Biochemist: The target is the hyperosmotically inducible protein from Massilia: MSGNGGPVAQYVDDATITAGVKAAILRESTLKVAEINVETEQGVVQLSGYVGSADSVAAAASVARTVKGVKSVKNDLRLK

The starting minibinder is: PSRAEIRRRIERLARALERARERLRHAPIPDAVRSGAEDALRALEERRDRITSEDTLPELYDVLAVFQRTLAAH

Structure prediction before any mutation:
Amino acid sequence: MSGNGGPVAQYVDDATITAGVKAAILRESTLKVAEINVETEQGVVQLSGYVGSADSVAAAASVARTVKGVKSVKNDLRLK
Amino acid sequence: PSRAEIRRRIERLARALERARERLRHAPIPDAVRSGAEDALRALEERRDRITSEDTLPELYDVLAVFQRTLAAH
């Protein structure tokens, strides 16, 4: 059980954020969520993996930023 | 996989999503968590309706697994 201590105006834990980011990526017909690893730590989403185009690299980060609870996105996606 | 096999996998997924939606309706989770979980489930349902190839099924199972873990954590 982790302790309390952060802002609590709206609580969304990292697992919920990860689910939301994967769902948002899933909605994008040009993205393949199976190619994109999503890890969330304290609201910071890290994207990694190999995708087929530079447009997909940019789109994945843009989509992730729209998800409730996401504070920032580290885009480590690479072209394959 | 054949089109018939893909259809059967879609039907199996549809049933799992119906059960997941019922669990979400009654889950004792905070409103903020519920909102995120609802978005994830809706995306799964929308994608289920558009499955056109085998390369989308692993994506759906991956997202469903994360959704299930999110509910289990609460």
């Amino acid at each position: 059980m982790s302790g309390n201590g952060g802002p609590v105006a709206q609580y969304v834990d990292d697992a919920t954020i990860t689910a939301g980011v994967k769902a948002a990526i899933l909605r994008e017909s040009t993205l393949k969520v199976a190619e994109i690893n999503v890890e969330t730590e304290q609201g910071v989403v890290q994207l990694s993996g190999y995708v087929g185009s530079a447009d997909s690299v940019a789109a994945a980060a843009s989509v992730a930023r729209t998800v409730k609870g996401v504070k920032s996105v580290k885009n480590d996606l690479r072209l394959k | 996989p054949s089109r018939a096999e893909i259809r059967r996998r879609i039907e199996r997924l549809a049933r799992a999503l119906e059960r997941a939606r019922e669990r979400l309706r009654h889950a004792p989770i905070p409103d903020a968590v519920r909102s995120g979980a609802e978005d994830a489930l809706r995306a799964l349902e929308e994608r289920r309706d558009r499955i056109t190839s085998e390369d989308t099924l692993p994506e759906l199972y991956d997202v469903l697994a994360v959704f299930q873990r999110t509910l289990a954590a609460h």

Structural biologist: All structures and outcomes here are computed predictions about the interface, not measurements.

Biochemist: What does D39E+A40I do in the binder?

Structural biologist: Both sit on helix 2, where D39 grazes target A23 and R27, and A40 grazes target A19 and A23. The candidate ranks about level with the starting design, which remains the incumbent. I40 rests against A19 while E39 still only skims its neighbors, so the longer side chains seem to add little together.

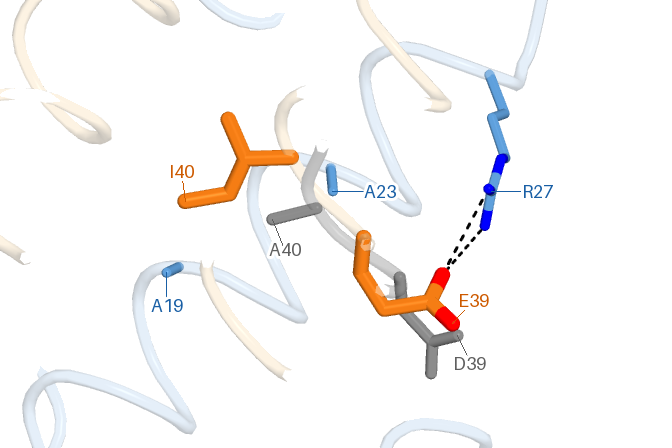
Binder D39E+A40I near target A19, A23 and R27, with old side chains gray, new ones orange and target residues blue. These views use one predicted model apiece and draw its polar contacts as dashes; the text goes by what most predictions agree on, which may be fewer bonds.

Biochemist: How about A37K+A43Y?

Structural biologist: On helix 2, A37 has no lasting target contact, while A43 lies against target A23 and R27. The pair is computed to be unfavorable, and the binder cannot be placed reliably. Tyrosine may be too bulky for that spot, though the lysine could also be responsible.

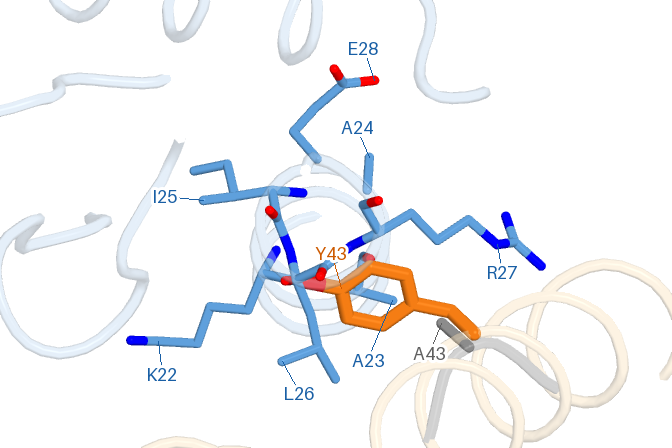
Binder A43Y, overlaid on the earlier pose, with target A23, L26, R27 and their neighbors.

Biochemist: And A40F alone?

Structural biologist: A40 only brushes target A19 and A23. Phenylalanine there ranks worse. The binding arrangement becomes uncertain, perhaps because a rigid aromatic ring is hard to fit so close to the target helix.

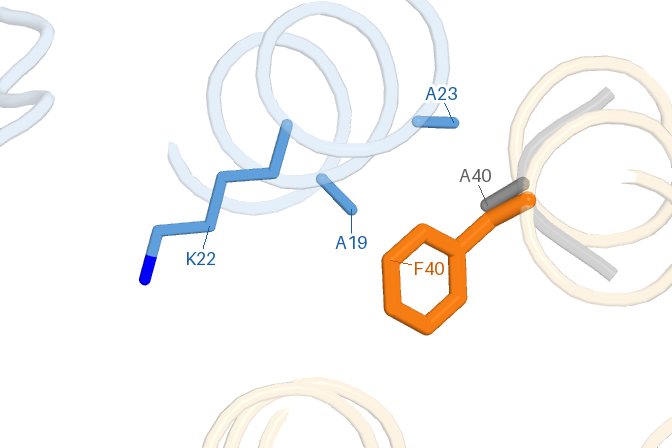
Binder A40F beside target A19, K22 and A23.

Biochemist: What happens with E59R, on helix 3?

Structural biologist: E59 nestles against target K32, V33 and A34 and hydrogen-bonds to the V33 backbone. Reversing its charge is predicted to diminish binding. No dependable complex emerges, but arginine plausibly repels K32, and its side chain cannot accept hydrogen bonds as a carboxylate does.

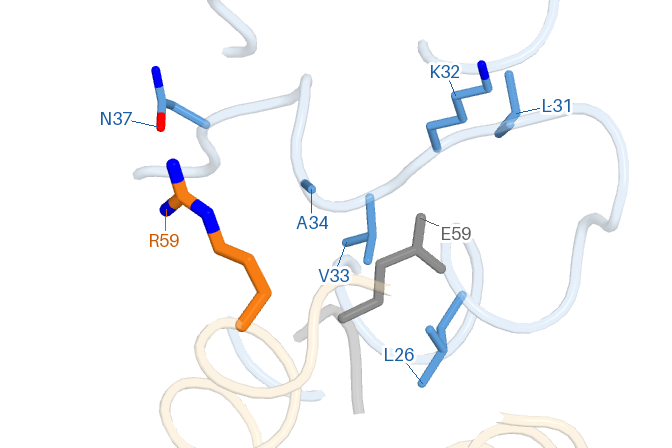
Binder E59R near target K32, V33 and A34.

Biochemist: What about D62H?

Structural biologist: D62, on helix 3, makes no consistent contact with the target. The ranking is essentially unchanged, so the incumbent stays. Histidine leans on target K22 and hydrogen-bonds to it, and binder V63 picks up target A23. The contacts don't explain why these additions bring no gain.

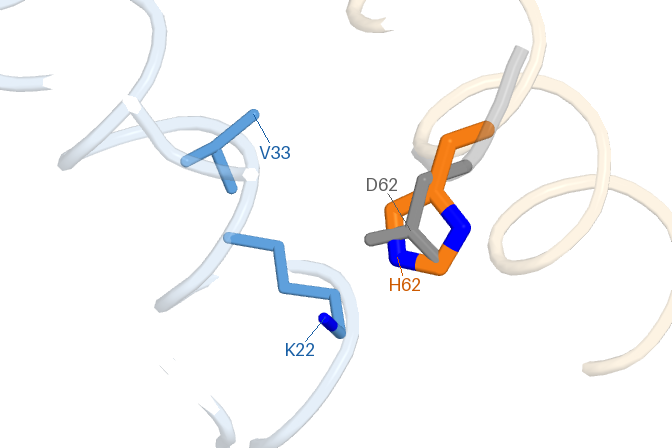
Binder D62H with target K22 and V33.

Biochemist: And its neighbor, V63E?

Structural biologist: V63 sits against the hydrophobic target residues L26 and V33. This substitution is computed to be unfavorable, leaving the binder's placement in doubt. The likely cost is stripping water from a charged group to press it onto a nonpolar patch.

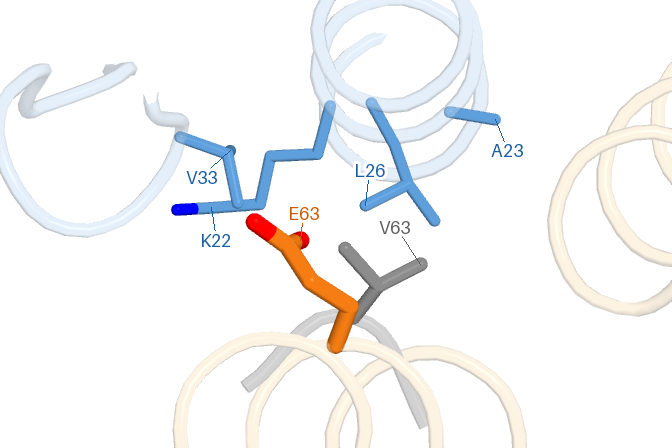
Binder V63E, overlaid on the earlier pose, with target K22, A23, L26 and V33.

Biochemist: How does S35E+L44M fare?

Structural biologist: On helix 2, S35 scarcely reaches target K68, and L44 rests on target L26. The candidate ranks better and becomes the incumbent. E35 forms a salt bridge with K68, binder D39 gains one with target R27, and M44 only grazes L26. The new charge pairs probably account for the gain, although neither substitution is tested alone.

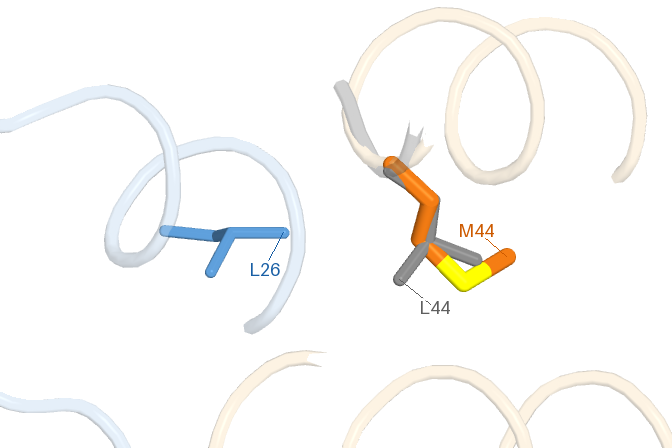
Binder L44M beside target L26.

Biochemist: What does E46Q+E59R do on that background?

Structural biologist: E46, on helix 2, has a salt bridge to target R27, and E59 holds target K32 and V33, with its bond to the V33 backbone. The pair is predicted to diminish binding sharply, and no trustworthy pose results. E59R is already unfavorable alone, and neutralizing a partner of R27 may compound the damage.

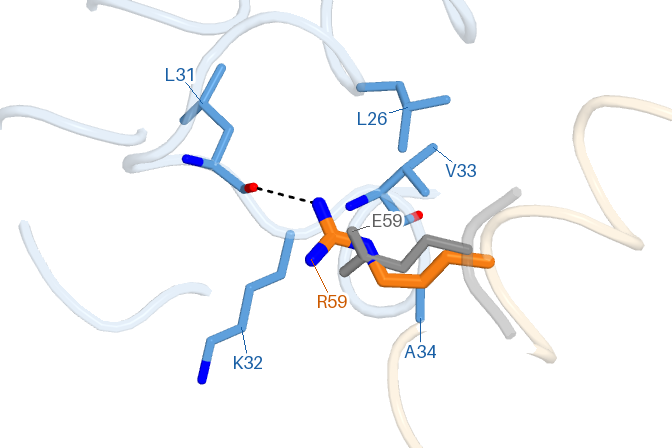
Binder E59R with target L26, K32, V33 and A34.

Biochemist: And E59I+H74K?

Structural biologist: E59 has those same contacts, and H74, at the binder's C-terminus, hydrogen-bonds to target D13. This candidate ranks far worse, with the docking unresolved. Isoleucine's side chain cannot hydrogen-bond to the target backbone, which may matter, but its effect can't be separated from the lysine's.

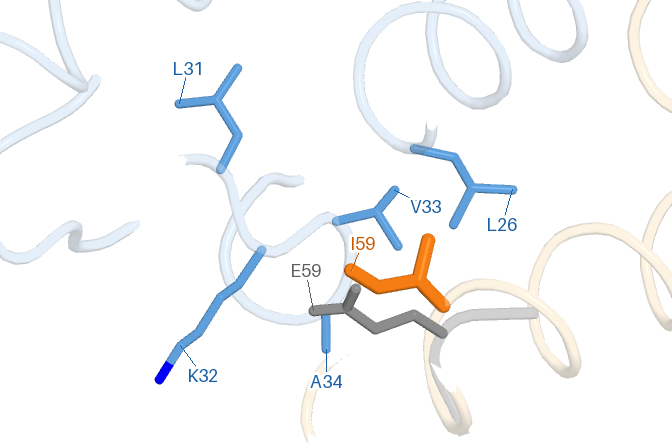
Binder E59I, overlaid on the earlier pose, near target K32, V33 and A34.

Biochemist: What about A40G?

Structural biologist: The alanine still makes only glancing contact with target A19 and A23. Removing its methyl group is computed to be unfavorable, and the complex is no longer well defined. Glycine favors helices much less than alanine, so it may loosen helix 2.

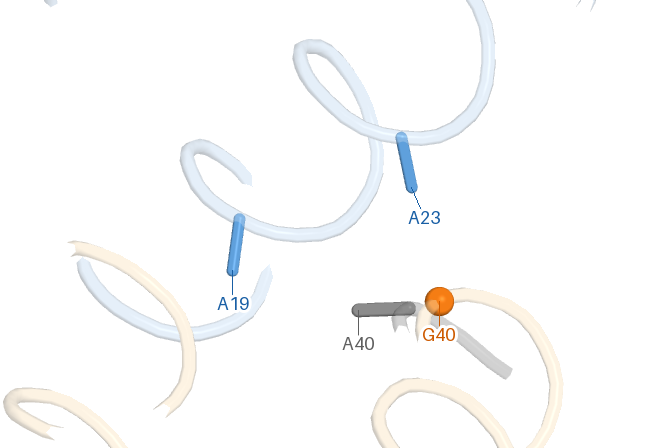
Binder A40G opposite target A19 and A23.

Biochemist: What comes of E59D?

Structural biologist: E59 lies along target K32 and V33, bonded to the V33 backbone. Shortening it by one methylene is predicted to boost binding greatly, making this the incumbent. D59 keeps those contacts and adds a hydrogen bond to the backbone of target A34. Binder D62 also settles against A34, while binder T70 loses its packing with target T16. The shorter acid seems to fit this stretch of backbone more closely while preserving the charge.

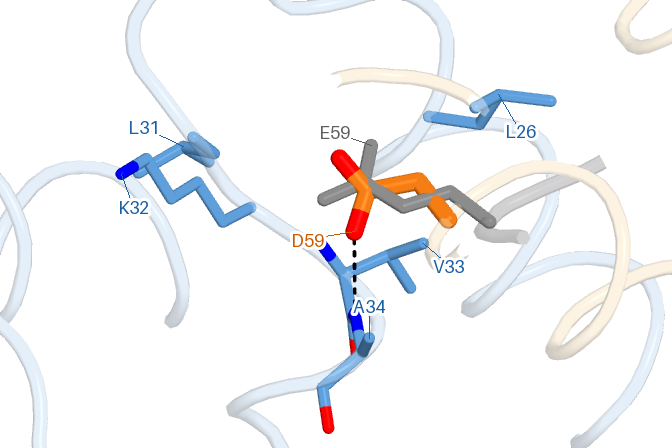
Binder E59D near target K32, V33 and A34.

Biochemist: How about G36Q+P58L?

Structural biologist: G36, on helix 2, lightly touches target T16, and P58, on helix 3, does the same with target A34. The candidate ranks worse. Q36 hydrogen-bonds to the T16 backbone and contacts target T16 and G20, while L58 stays marginal. Binder D55 gains a salt bridge to target K32 and binder T70 regains T16, but binder A43 loses target A23. Glutamine might wedge helix 2 outward, though the contacts give no clear explanation.

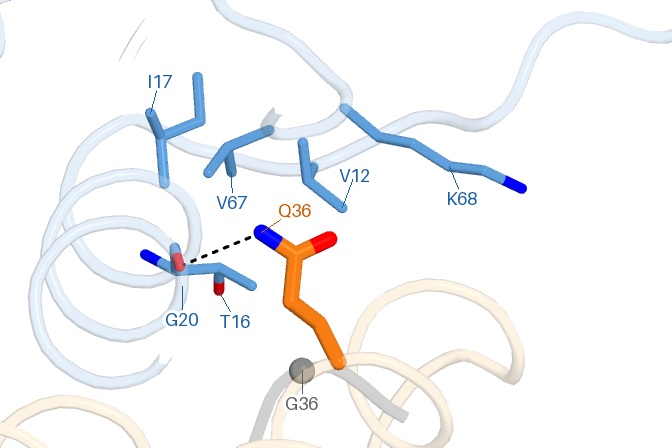
Binder G36Q among target T16, I17, G20 and K68.

Biochemist: And L60V+T70A?

Structural biologist: On helix 3, L60 presses on target L26, while T70 now just skims target A15, T16 and A19. Together the substitutions are predicted to diminish binding. A70 fits against A15, but V60 hardly reaches L26. Among other shifts, binder D62 trades target A34 for V33, and binder R42 approaches the like-charged target R27. Poorer coverage of L26 is a plausible cause, though it isn't isolated.

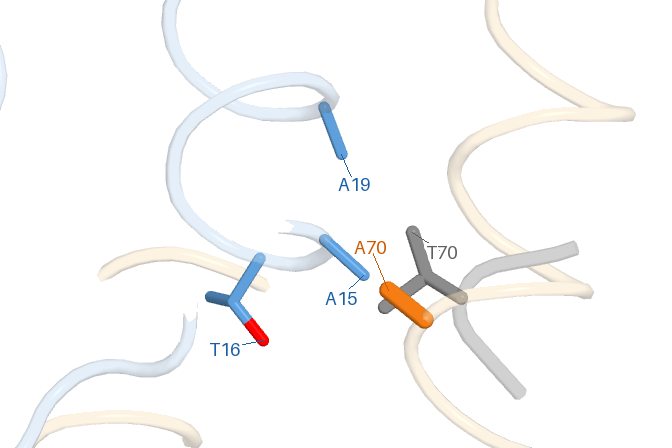
Binder T70A with target A15, T16 and A19.

Biochemist: What does R47Q+V66A do?

Structural biologist: R47, on helix 2, lies on target L26 and hydrogen-bonds to its backbone. V66, on helix 3, contacts target T18, A19 and K22. The pair is computed to be favorable and is carried forward. Q47 keeps the L26 packing without the bond, and A66 keeps only A19. Binder D62 gains target K22 and binder T70 regains target T16, while binder M44 and V63 lose target L26 and V33, respectively. Less bulk may let helix 3 settle, or less positive charge may suit this basic surface.

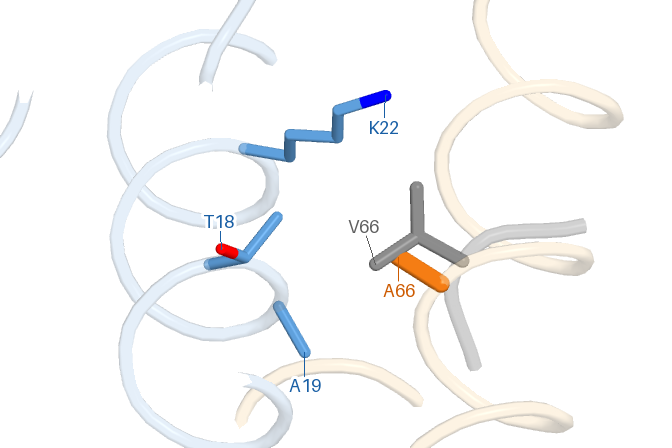
Binder V66A beside target T18, A19 and K22.

Biochemist: What about A40V+T70A?

Structural biologist: A40 grazes target A19 and A23, while T70 touches target T16 and hydrogen-bonds to the backbone of target A15. The computed effect is about neutral, so the incumbent stands. V40 sits snugly on A19 and A23, and A70 on A15 and T16. Binder V63 and H74 recover their contacts with target V33 and D13. These gains may offset the lost threonine hydrogen bond.

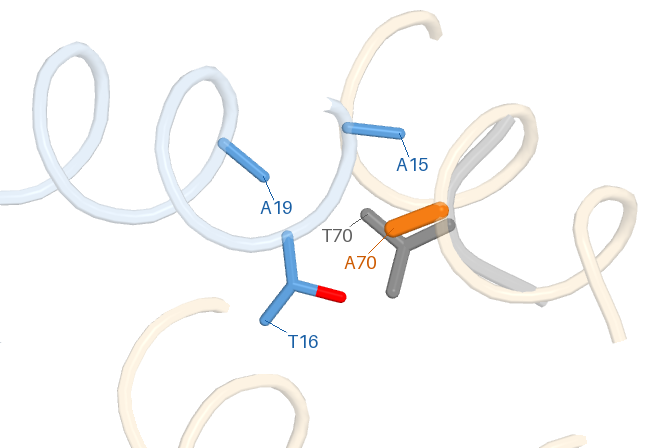
Binder T70A facing target A15, T16 and A19.

Biochemist: And F67Q+R69Q?

Structural biologist: On helix 3, F67 only brushes target A19, and R69 target A15. The candidate ranks far worse. Q67 still brushes A19, and Q69 has no persistent contact. Binder T70 exchanges its A15 hydrogen bond for packing, binder D62 loses target A34, and binder R42 nears target R27. Those shifts seem modest for such a drop, so the phenylalanine may be supporting the binder's own core, although R69Q could contribute.

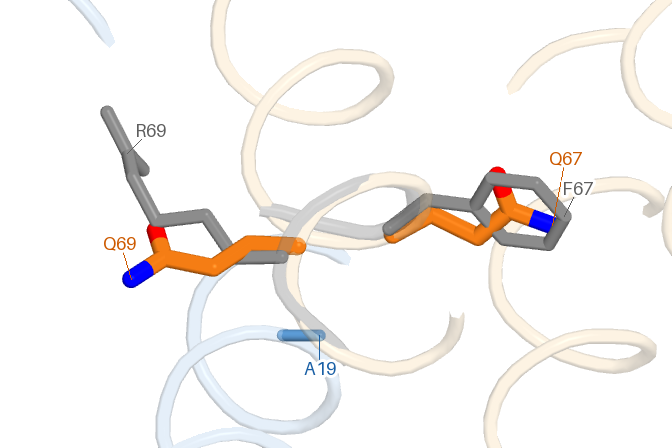
Binder F67Q+R69Q with target A19.

Biochemist: Which design is best overall?

Structural biologist: The one carrying S35E+L44M+R47Q+E59D+V66A. It ranks far better than the start and has a confidently predicted interface: PSRAEIRRRIERLARALERARERLRHAPIPDAVREGAEDALRAMEEQRDRITSEDTLPDLYDVLAAFQRTLAAH

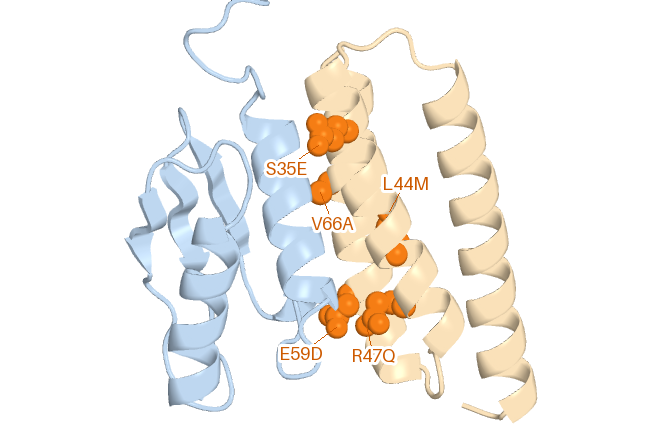
The whole final complex, with the target pale blue, the binder pale orange and side chains that differ from the start as orange spheres.

Biochemist: So what does this target want from a binder?

Structural biologist: The predictions favor acidic side chains around a nonpolar center, presented by helices 2 and 3. Binder E35 pairs with target K68, D39 and E46 with target R27, and D62 with target K22. The clearest single preference is aspartate at binder position 59, bonding to the target backbone around V33 and A34.

In the center, binder L60 and V63 cover target L26 with hydrophobic side chains, joined by the neutral Q47. Small residues sit against the target helix, with binder A43 on A23 and binder A66 on A19, while binder T70 hydrogen-bonds to the backbone of target A15. Position 40 suits alanine and appears to tolerate valine or isoleucine.

The predictions argue against arginine at binder position 59, glutamate at 63, and glycine or phenylalanine at 40. More tentatively, since the evidence comes from paired substitutions, they favor keeping binder positions 36 and 43 small and retaining E46, L60 and F67.